How does a small helical protein grip a surface that mixes nonpolar side chains with exposed backbone and scattered charges? It has to cover the greasy parts without stranding polar groups away from water. That is the problem at this site on a thioredoxin family protein from Zhenhengia yiwuensis. None of these binders has been made or assayed; structures and binding effects alike are predictions.

Target: MQEVTTKEQIQDELNGHEMVVLYFTGSTCGACQAIRSKLEAMLRTYPYVKGIEVNGMKWPHIAADYGVFTLPIFILFVRAKEVVRESKHVNLLNFEERILRYQSMLEE

Starting binder, a 70-residue minibinder: SEEERRRRKRIIKEIIKMFRKYKGYSENLAEALNLLSSDELEFMYNFLQYASPKHYEEAFEYLDEIYDRQ

Modelled complex:
Amino acid sequence: MQEVTTKEQIQDELNGHEMVVLYFTGSTCGACQAIRSKLEAMLRTYPYVKGIEVNGMKWPHIAADYGVFTLPIFILFVRAKEVVRESKHVNLLNFEERILRYQSMLEE
Amino acid sequence: SEEERRRRKRIIKEIIKMFRKYKGYSENLAEALNLLSSDELEFMYNFLQYASPKHYEEAFEYLDEIYDRQ
């Protein structure tokens, strides 16, 4: 999963791909590593979805710009618009269902 | 540890001070902050350094929900 360190890199990815997952993580977040691994495995099934990650502890100003005050969190963007975010008790099955739903809508 | 306890108290005091400037004081806020881990407190503190008024409101509502759920 590509790490980004600037807001401009995020905007470039949002504008360059129809579906983007933005993952906020931190170096002191023990659960973040397990969730990161599961997200990467899931994204291999959906190659049309671009995954990017940001260290929210290292870049708190980027986290704040996206209203992220808990870690970990991942956010789905469709055509540069946020459509869902998951934090606390991460539910990847629900998040995957949302990806499939929006994929179906985009293919219409 | 005693150092961690002192650090938590200091961070909670600073977060309350930041919210007081924006929203005013709430006793529920202090109790909600005490439910957070030390890592969660530090991230909240860092977030609030850069947060917009809208994001302050979202963070405040989150903390209020934590308090209400106990």

The binder's third and fourth helices face target loops, including G67 to L71, and a helix spanning P60 to Y66. Mutations always belong to the binder, and each variant is built on and compared with the working design, the best so far.

Problem: What does F47->D + H55->F + A59->I + I66->W do to the starting binder?

Solution: Predicted affinity falls sharply, and no reliable pose emerges. F47 had covered target A64, G67, V68 and F69. A carboxylate probably suits that nonpolar patch poorly, though the other mutations may share the blame.

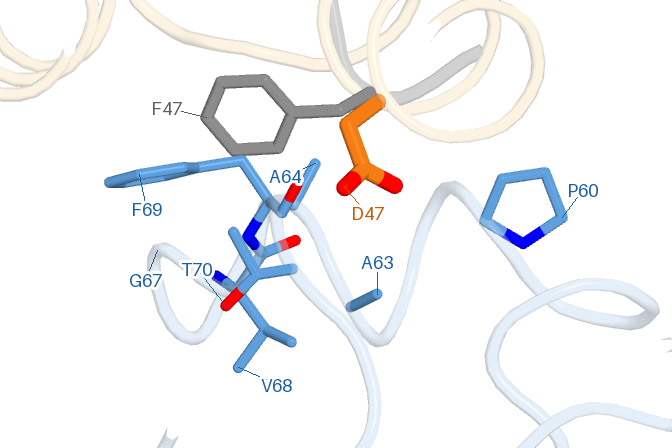
F47->D, overlaid on the earlier pose near target A64, V68 and F69, with the old side chain gray, the new one orange and target residues blue. These views use one predicted model apiece and draw its polar contacts as dashes; only those that persist from model to model count as bonds in the text.

Problem: What about F43->I alone, in the third helix?

Solution: Predicted binding is reduced, and the pose becomes uncertain. F43 nestles among target G56, M57, A63, V68, F69, T70 and L71. Isoleucine is also nonpolar, but its shorter, branched shape probably cannot fill the ring's space.

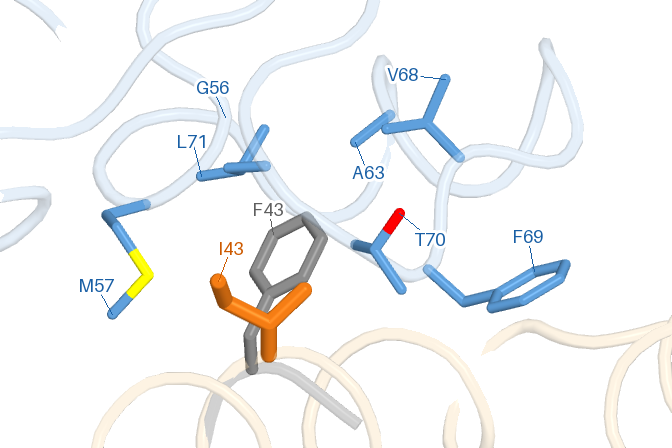
F43->I beside target M57, V68 and L71.

Problem: How does F43->A + H55->Y + A59->P + I66->L fare?

Solution: By the model, it is far less likely to bind, and it has no dependable placement. Alanine would leave F43's pocket nearly empty, while proline could disrupt the fourth helix beside target F69. The effects cannot be separated.

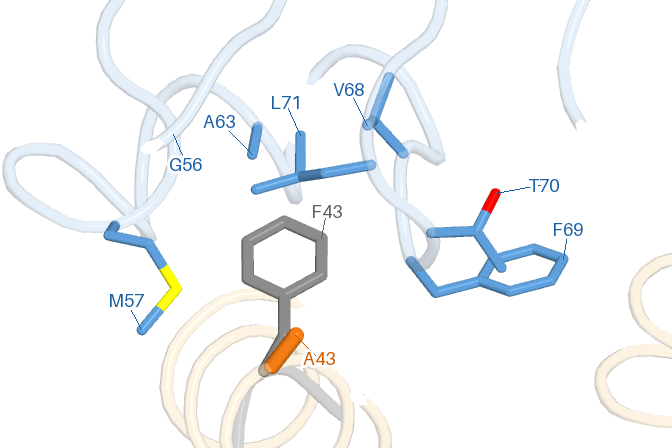
F43->A, overlaid on the earlier pose near target M57, V68 and L71.

Problem: And H55->Y by itself?

Solution: Predicted affinity rises greatly, and this becomes the working design. Histidine hydrogen-bonded to the backbone of target A64 and touched D65 and G67. Tyrosine instead lies against target Y66 and G67. Its larger ring may cover that surface well enough to outweigh the lost bond, a benefit hidden in the previous combination.

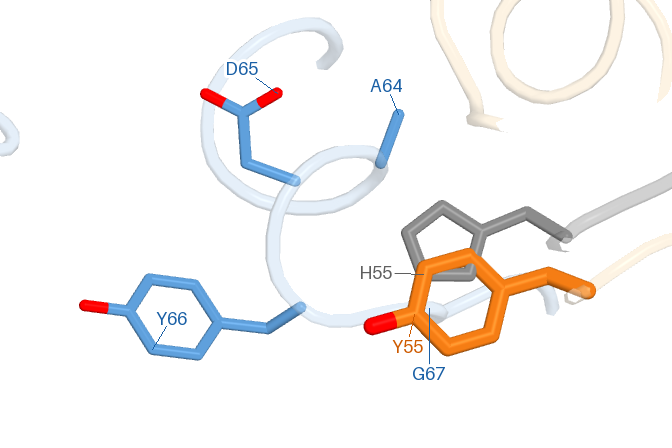
H55->Y with target A64, D65, Y66 and G67.

Problem: Where does M44->V + F47->M + Y55->K + A59->N lead?

Solution: To a steep decrease in predicted affinity, with no trustworthy pose. M44, F47 and A59 all met target F69, and Y55 lay on target Y66. Removing aromatic rings while adding polar groups plausibly spoils this packing.

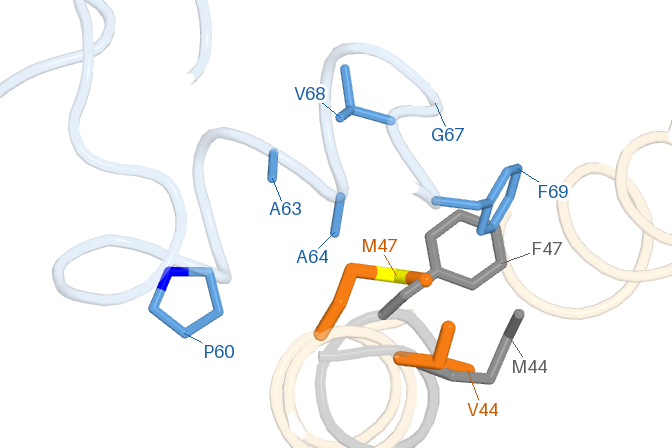
F47->M and M44->V near target A64, V68 and F69.

Problem: What happens with F43->L + A51->P?

Solution: Predicted binding is greatly reduced, and the model cannot settle on a pose. Leucine lacks the flat face F43 offered its pocket. Proline might also reshape the loop where A51 only grazed target A64.

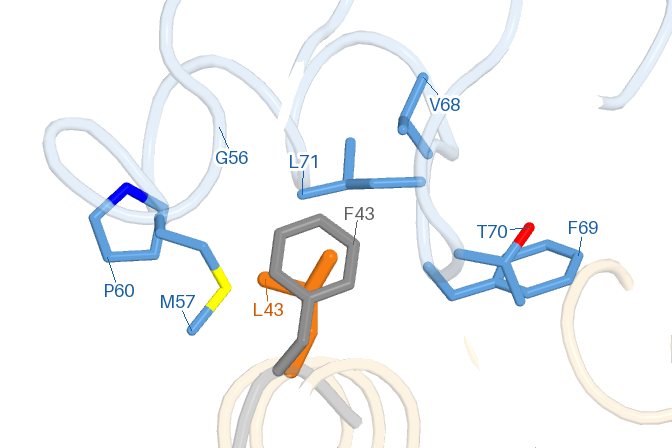
F43->L among target M57, V68 and L71.

Problem: How does the pocket respond to F43->N?

Solution: Predicted affinity drops steeply, leaving the complex ill-defined. A small amide likely both underfills the space between target M57, V68 and L71 and pays a price for leaving water.

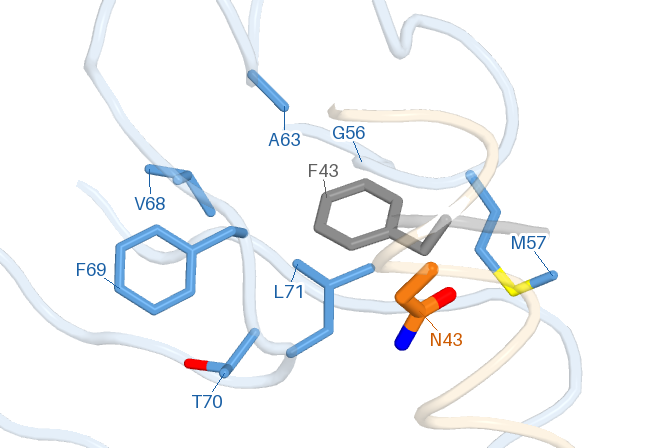
F43->N beside target M57, V68 and L71.

Problem: What should we expect of F43->V + M44->F + Y50->H + A59->N?

Solution: This variant is much less likely to bind, by the model, and lacks a credible pose. A ring at 44 apparently cannot make up for the other changes, which shrink residue 43, alter Y50's cover over target P60 and H61, and put an amide beside target F69.

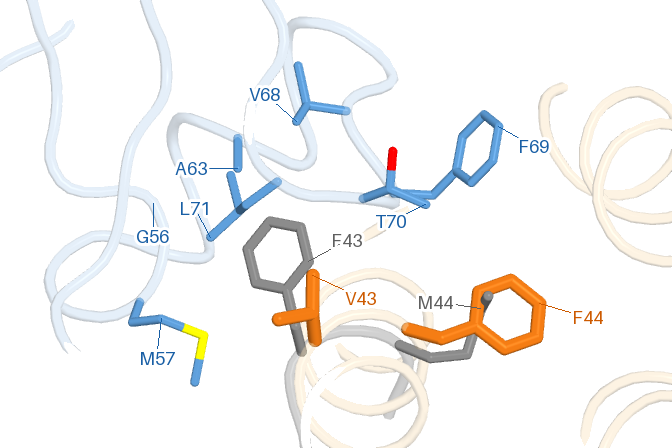
F43->V and M44->F near target M57, F69 and L71.

Problem: What comes of F43->Y + M44->Y + F47->P + Y50->F?

Solution: Predicted affinity decreases greatly. Y43 keeps only target M57 and L71, and P47 loses target G67 and V68, although Y44 and F50 retain their partners. Binder L48 and A51 now meet target F69 while E58 and Y62 leave it, and Y55 trades target Y66 for a backbone hydrogen bond to D65. The binder seems to have shifted, perhaps because of the hydroxyl at 43 or the mid-helix proline.

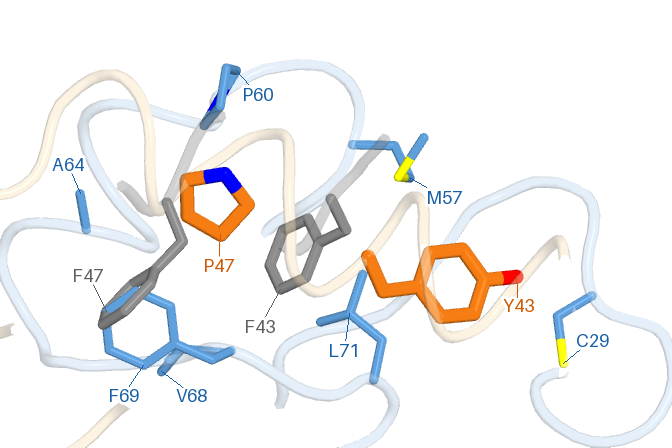
F43->Y and F47->P with target M57, A64, F69 and L71.

Problem: How about F43->M + Y55->M + A59->L + Y62->H?

Solution: A large fall in predicted affinity follows, without a reliable pose. Flexible methionines may stand in poorly for rings, and the fourth helix's fit against target F69 and T70 changes too.

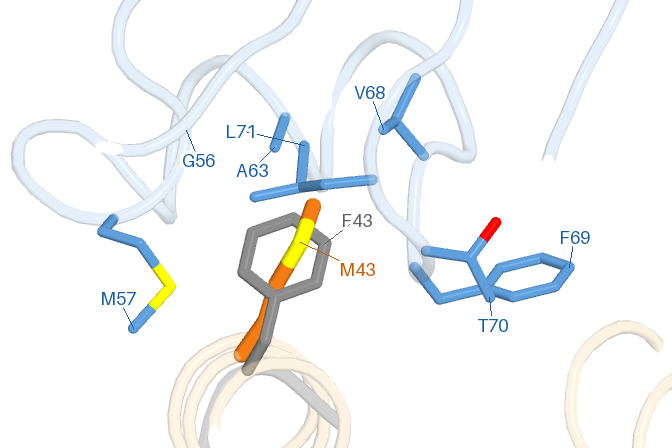
F43->M among target M57, V68 and L71.

Problem: What is the effect of G24->L + I66->L, in a loop and the fourth helix?

Solution: Predicted binding is improved, and both mutations join the working design. Neither position touches the target consistently, before or after, and Y55 even loses target Y66. The contacts do not explain the gain; an effect on the binder's own fold is possible.

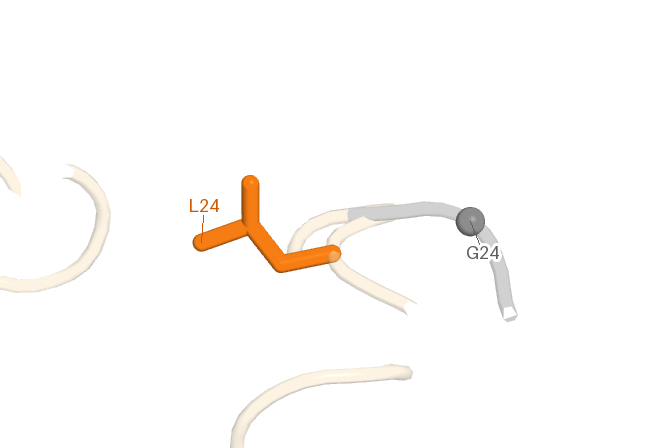
G24->L, with the old binder overlaid on the new pose and no target residue close enough to draw.

Problem: What does F43->Q + Y55->F + E58->H + Y62->W bring?

Solution: The model finds it far less likely to bind and cannot place it firmly. Glutamine brings a polar group to F43's pocket, a plausible cause, but the other mutations also alter residues resting on target G67, F69 and T70.

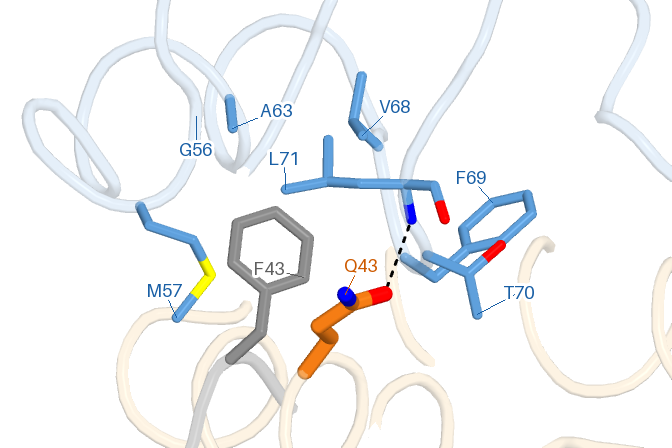
F43->Q beside target M57, V68 and L71.

Problem: Does D68->E, near the binder's end, make a difference?

Solution: Predicted binding is essentially unchanged, so D68 stays. The charge is conserved, and neither side chain holds a steady contact with the target.

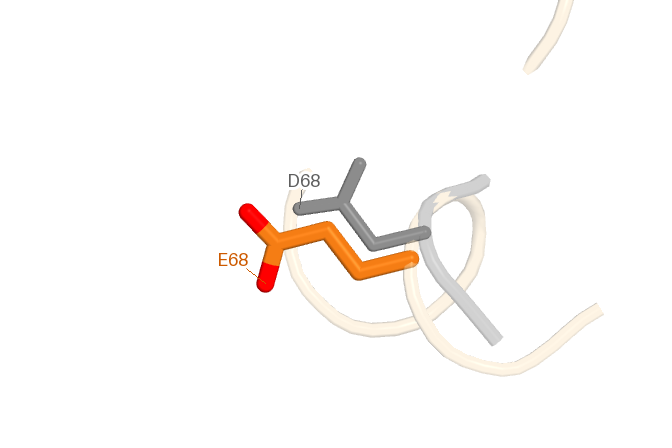
D68->E, with no target residue close enough to draw.

Problem: What follows from N34->E + D39->Y + Y45->R + Y56->S?

Solution: Predicted affinity increases, and the whole set enters the working design. D39 hydrogen-bonded to target T28, whereas Y39 spreads across target T28, C29, M57 and L71. Binder E42 also picks up target M57, and Y55 regains target Y66. The added nonpolar cover is an appealing explanation, since the other mutated positions make no lasting target contact, but it is not isolated.

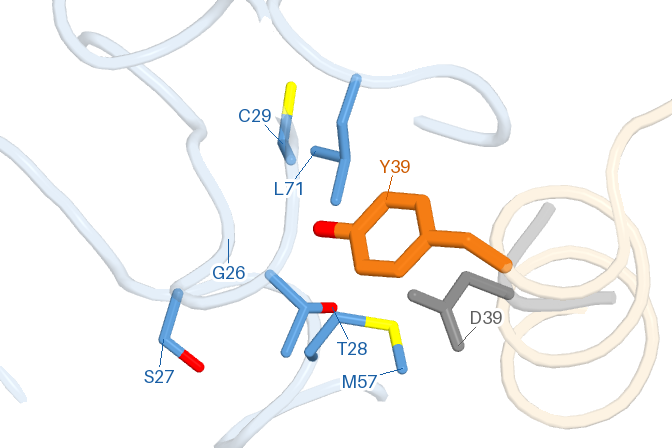
D39->Y with target T28, C29, M57 and L71.

Problem: What about A32->G, in the second helix?

Solution: Predicted affinity falls a long way, and the pose becomes doubtful. A32 has no steady target partner, so contacts offer no explanation. Glycine favors helices much less than alanine and may loosen the scaffold.

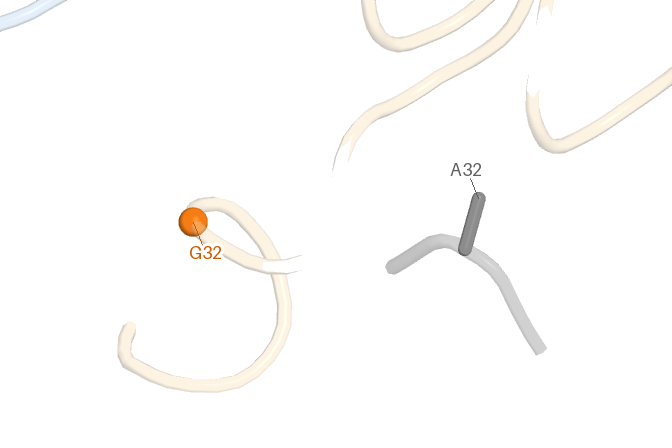
A32->G, overlaid on the earlier pose, with no target residue close enough to draw.

Problem: How does D68->E behave in the present working design?

Solution: Again, predicted binding is about the same, and the mutation is dropped. The position still makes no persistent contact with the target.

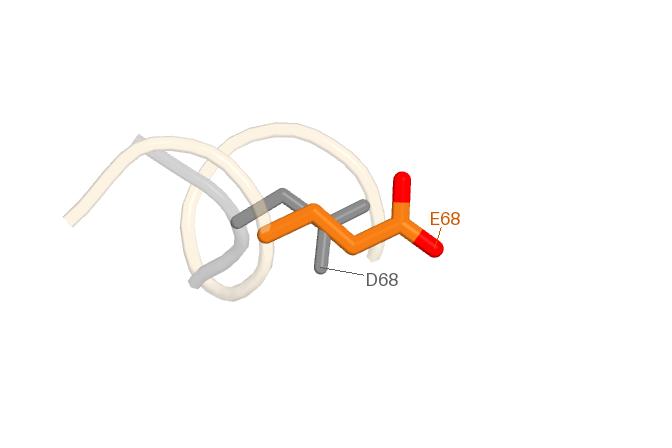
D68->E, with no target residue near enough to show.

Problem: What results from Y39->S + A59->W?

Solution: Predicted binding is strongly reduced, with no convincing pose. Serine is too small to reproduce Y39's cover of target C29, M57 and L71, and tryptophan may crowd target F69 where alanine fitted. Either could be responsible.

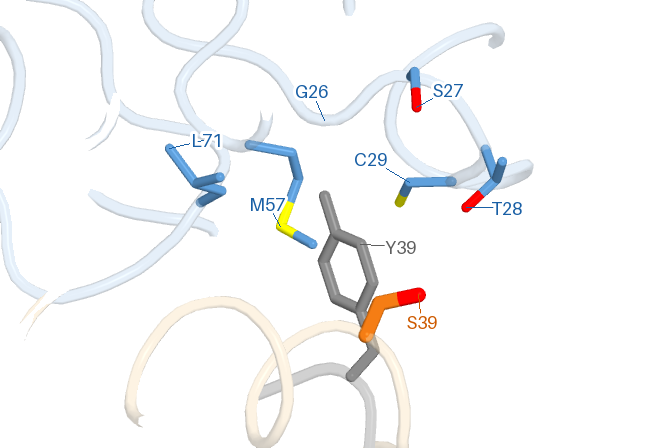
Y39->S near target T28, C29, M57 and L71.

Problem: What does Y62->V do in the fourth helix?

Solution: Predicted affinity decreases markedly. Tyrosine lay against target F69 and T70, but valine reaches only F69. The ring's reach probably matters, and valine is also a poorer helix former.

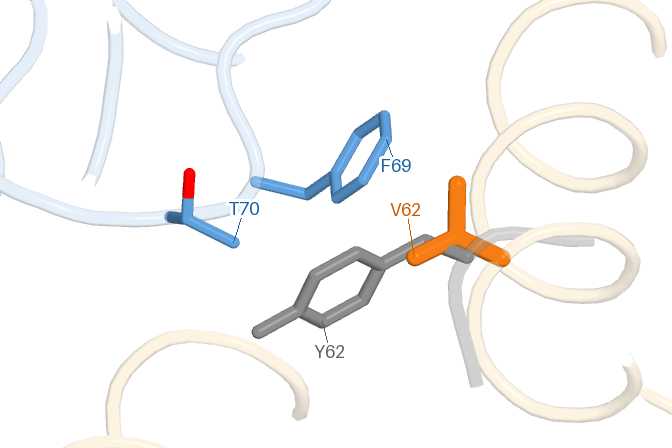
Y62->V with target F69 and T70.

The best design overall carries G24->L + N34->E + D39->Y + Y45->R + H55->Y + Y56->S + I66->L. By the model, it is far more likely to bind than the start, and its interface is predicted with confidence.

Final binder: SEEERRRRKRIIKEIIKMFRKYKLYSENLAEALELLSSYELEFMRNFLQYASPKYSEEAFEYLDELYDRQ

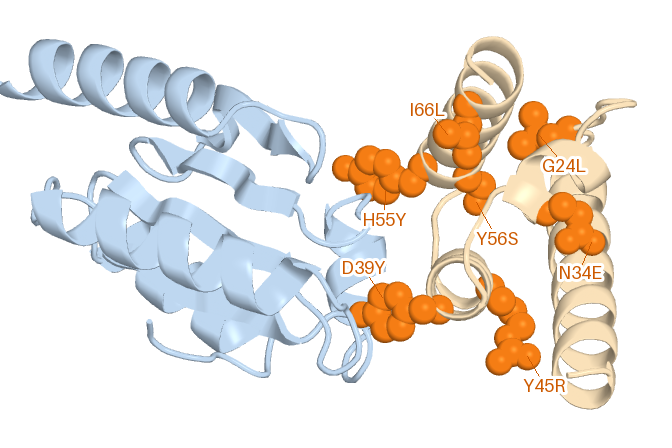
The whole final complex, with the target pale blue, the binder pale orange and side chains that differ from the start as orange spheres.

So what does this target want? The predictions favor aromatic rings laid over its nonpolar patches. Binder F43 fills the pocket around target M57, V68 and L71, and every variant replacing it fares worse. Single mutations also support tyrosine over histidine at 55, against target Y66 and G67, and tyrosine over valine at 62, against target F69 and T70.

With evidence only from combined mutations, the predictions favor Y39 near target C29 and L71, F47 across target A64 and V68, and Y50 on target P60 and H61. M44 and a small A59 complete the packing around target F69, while E40 forms a salt bridge with target K88. They argue against smaller or polar side chains in place of these rings, and against proline or glycine within the helices, even away from the interface.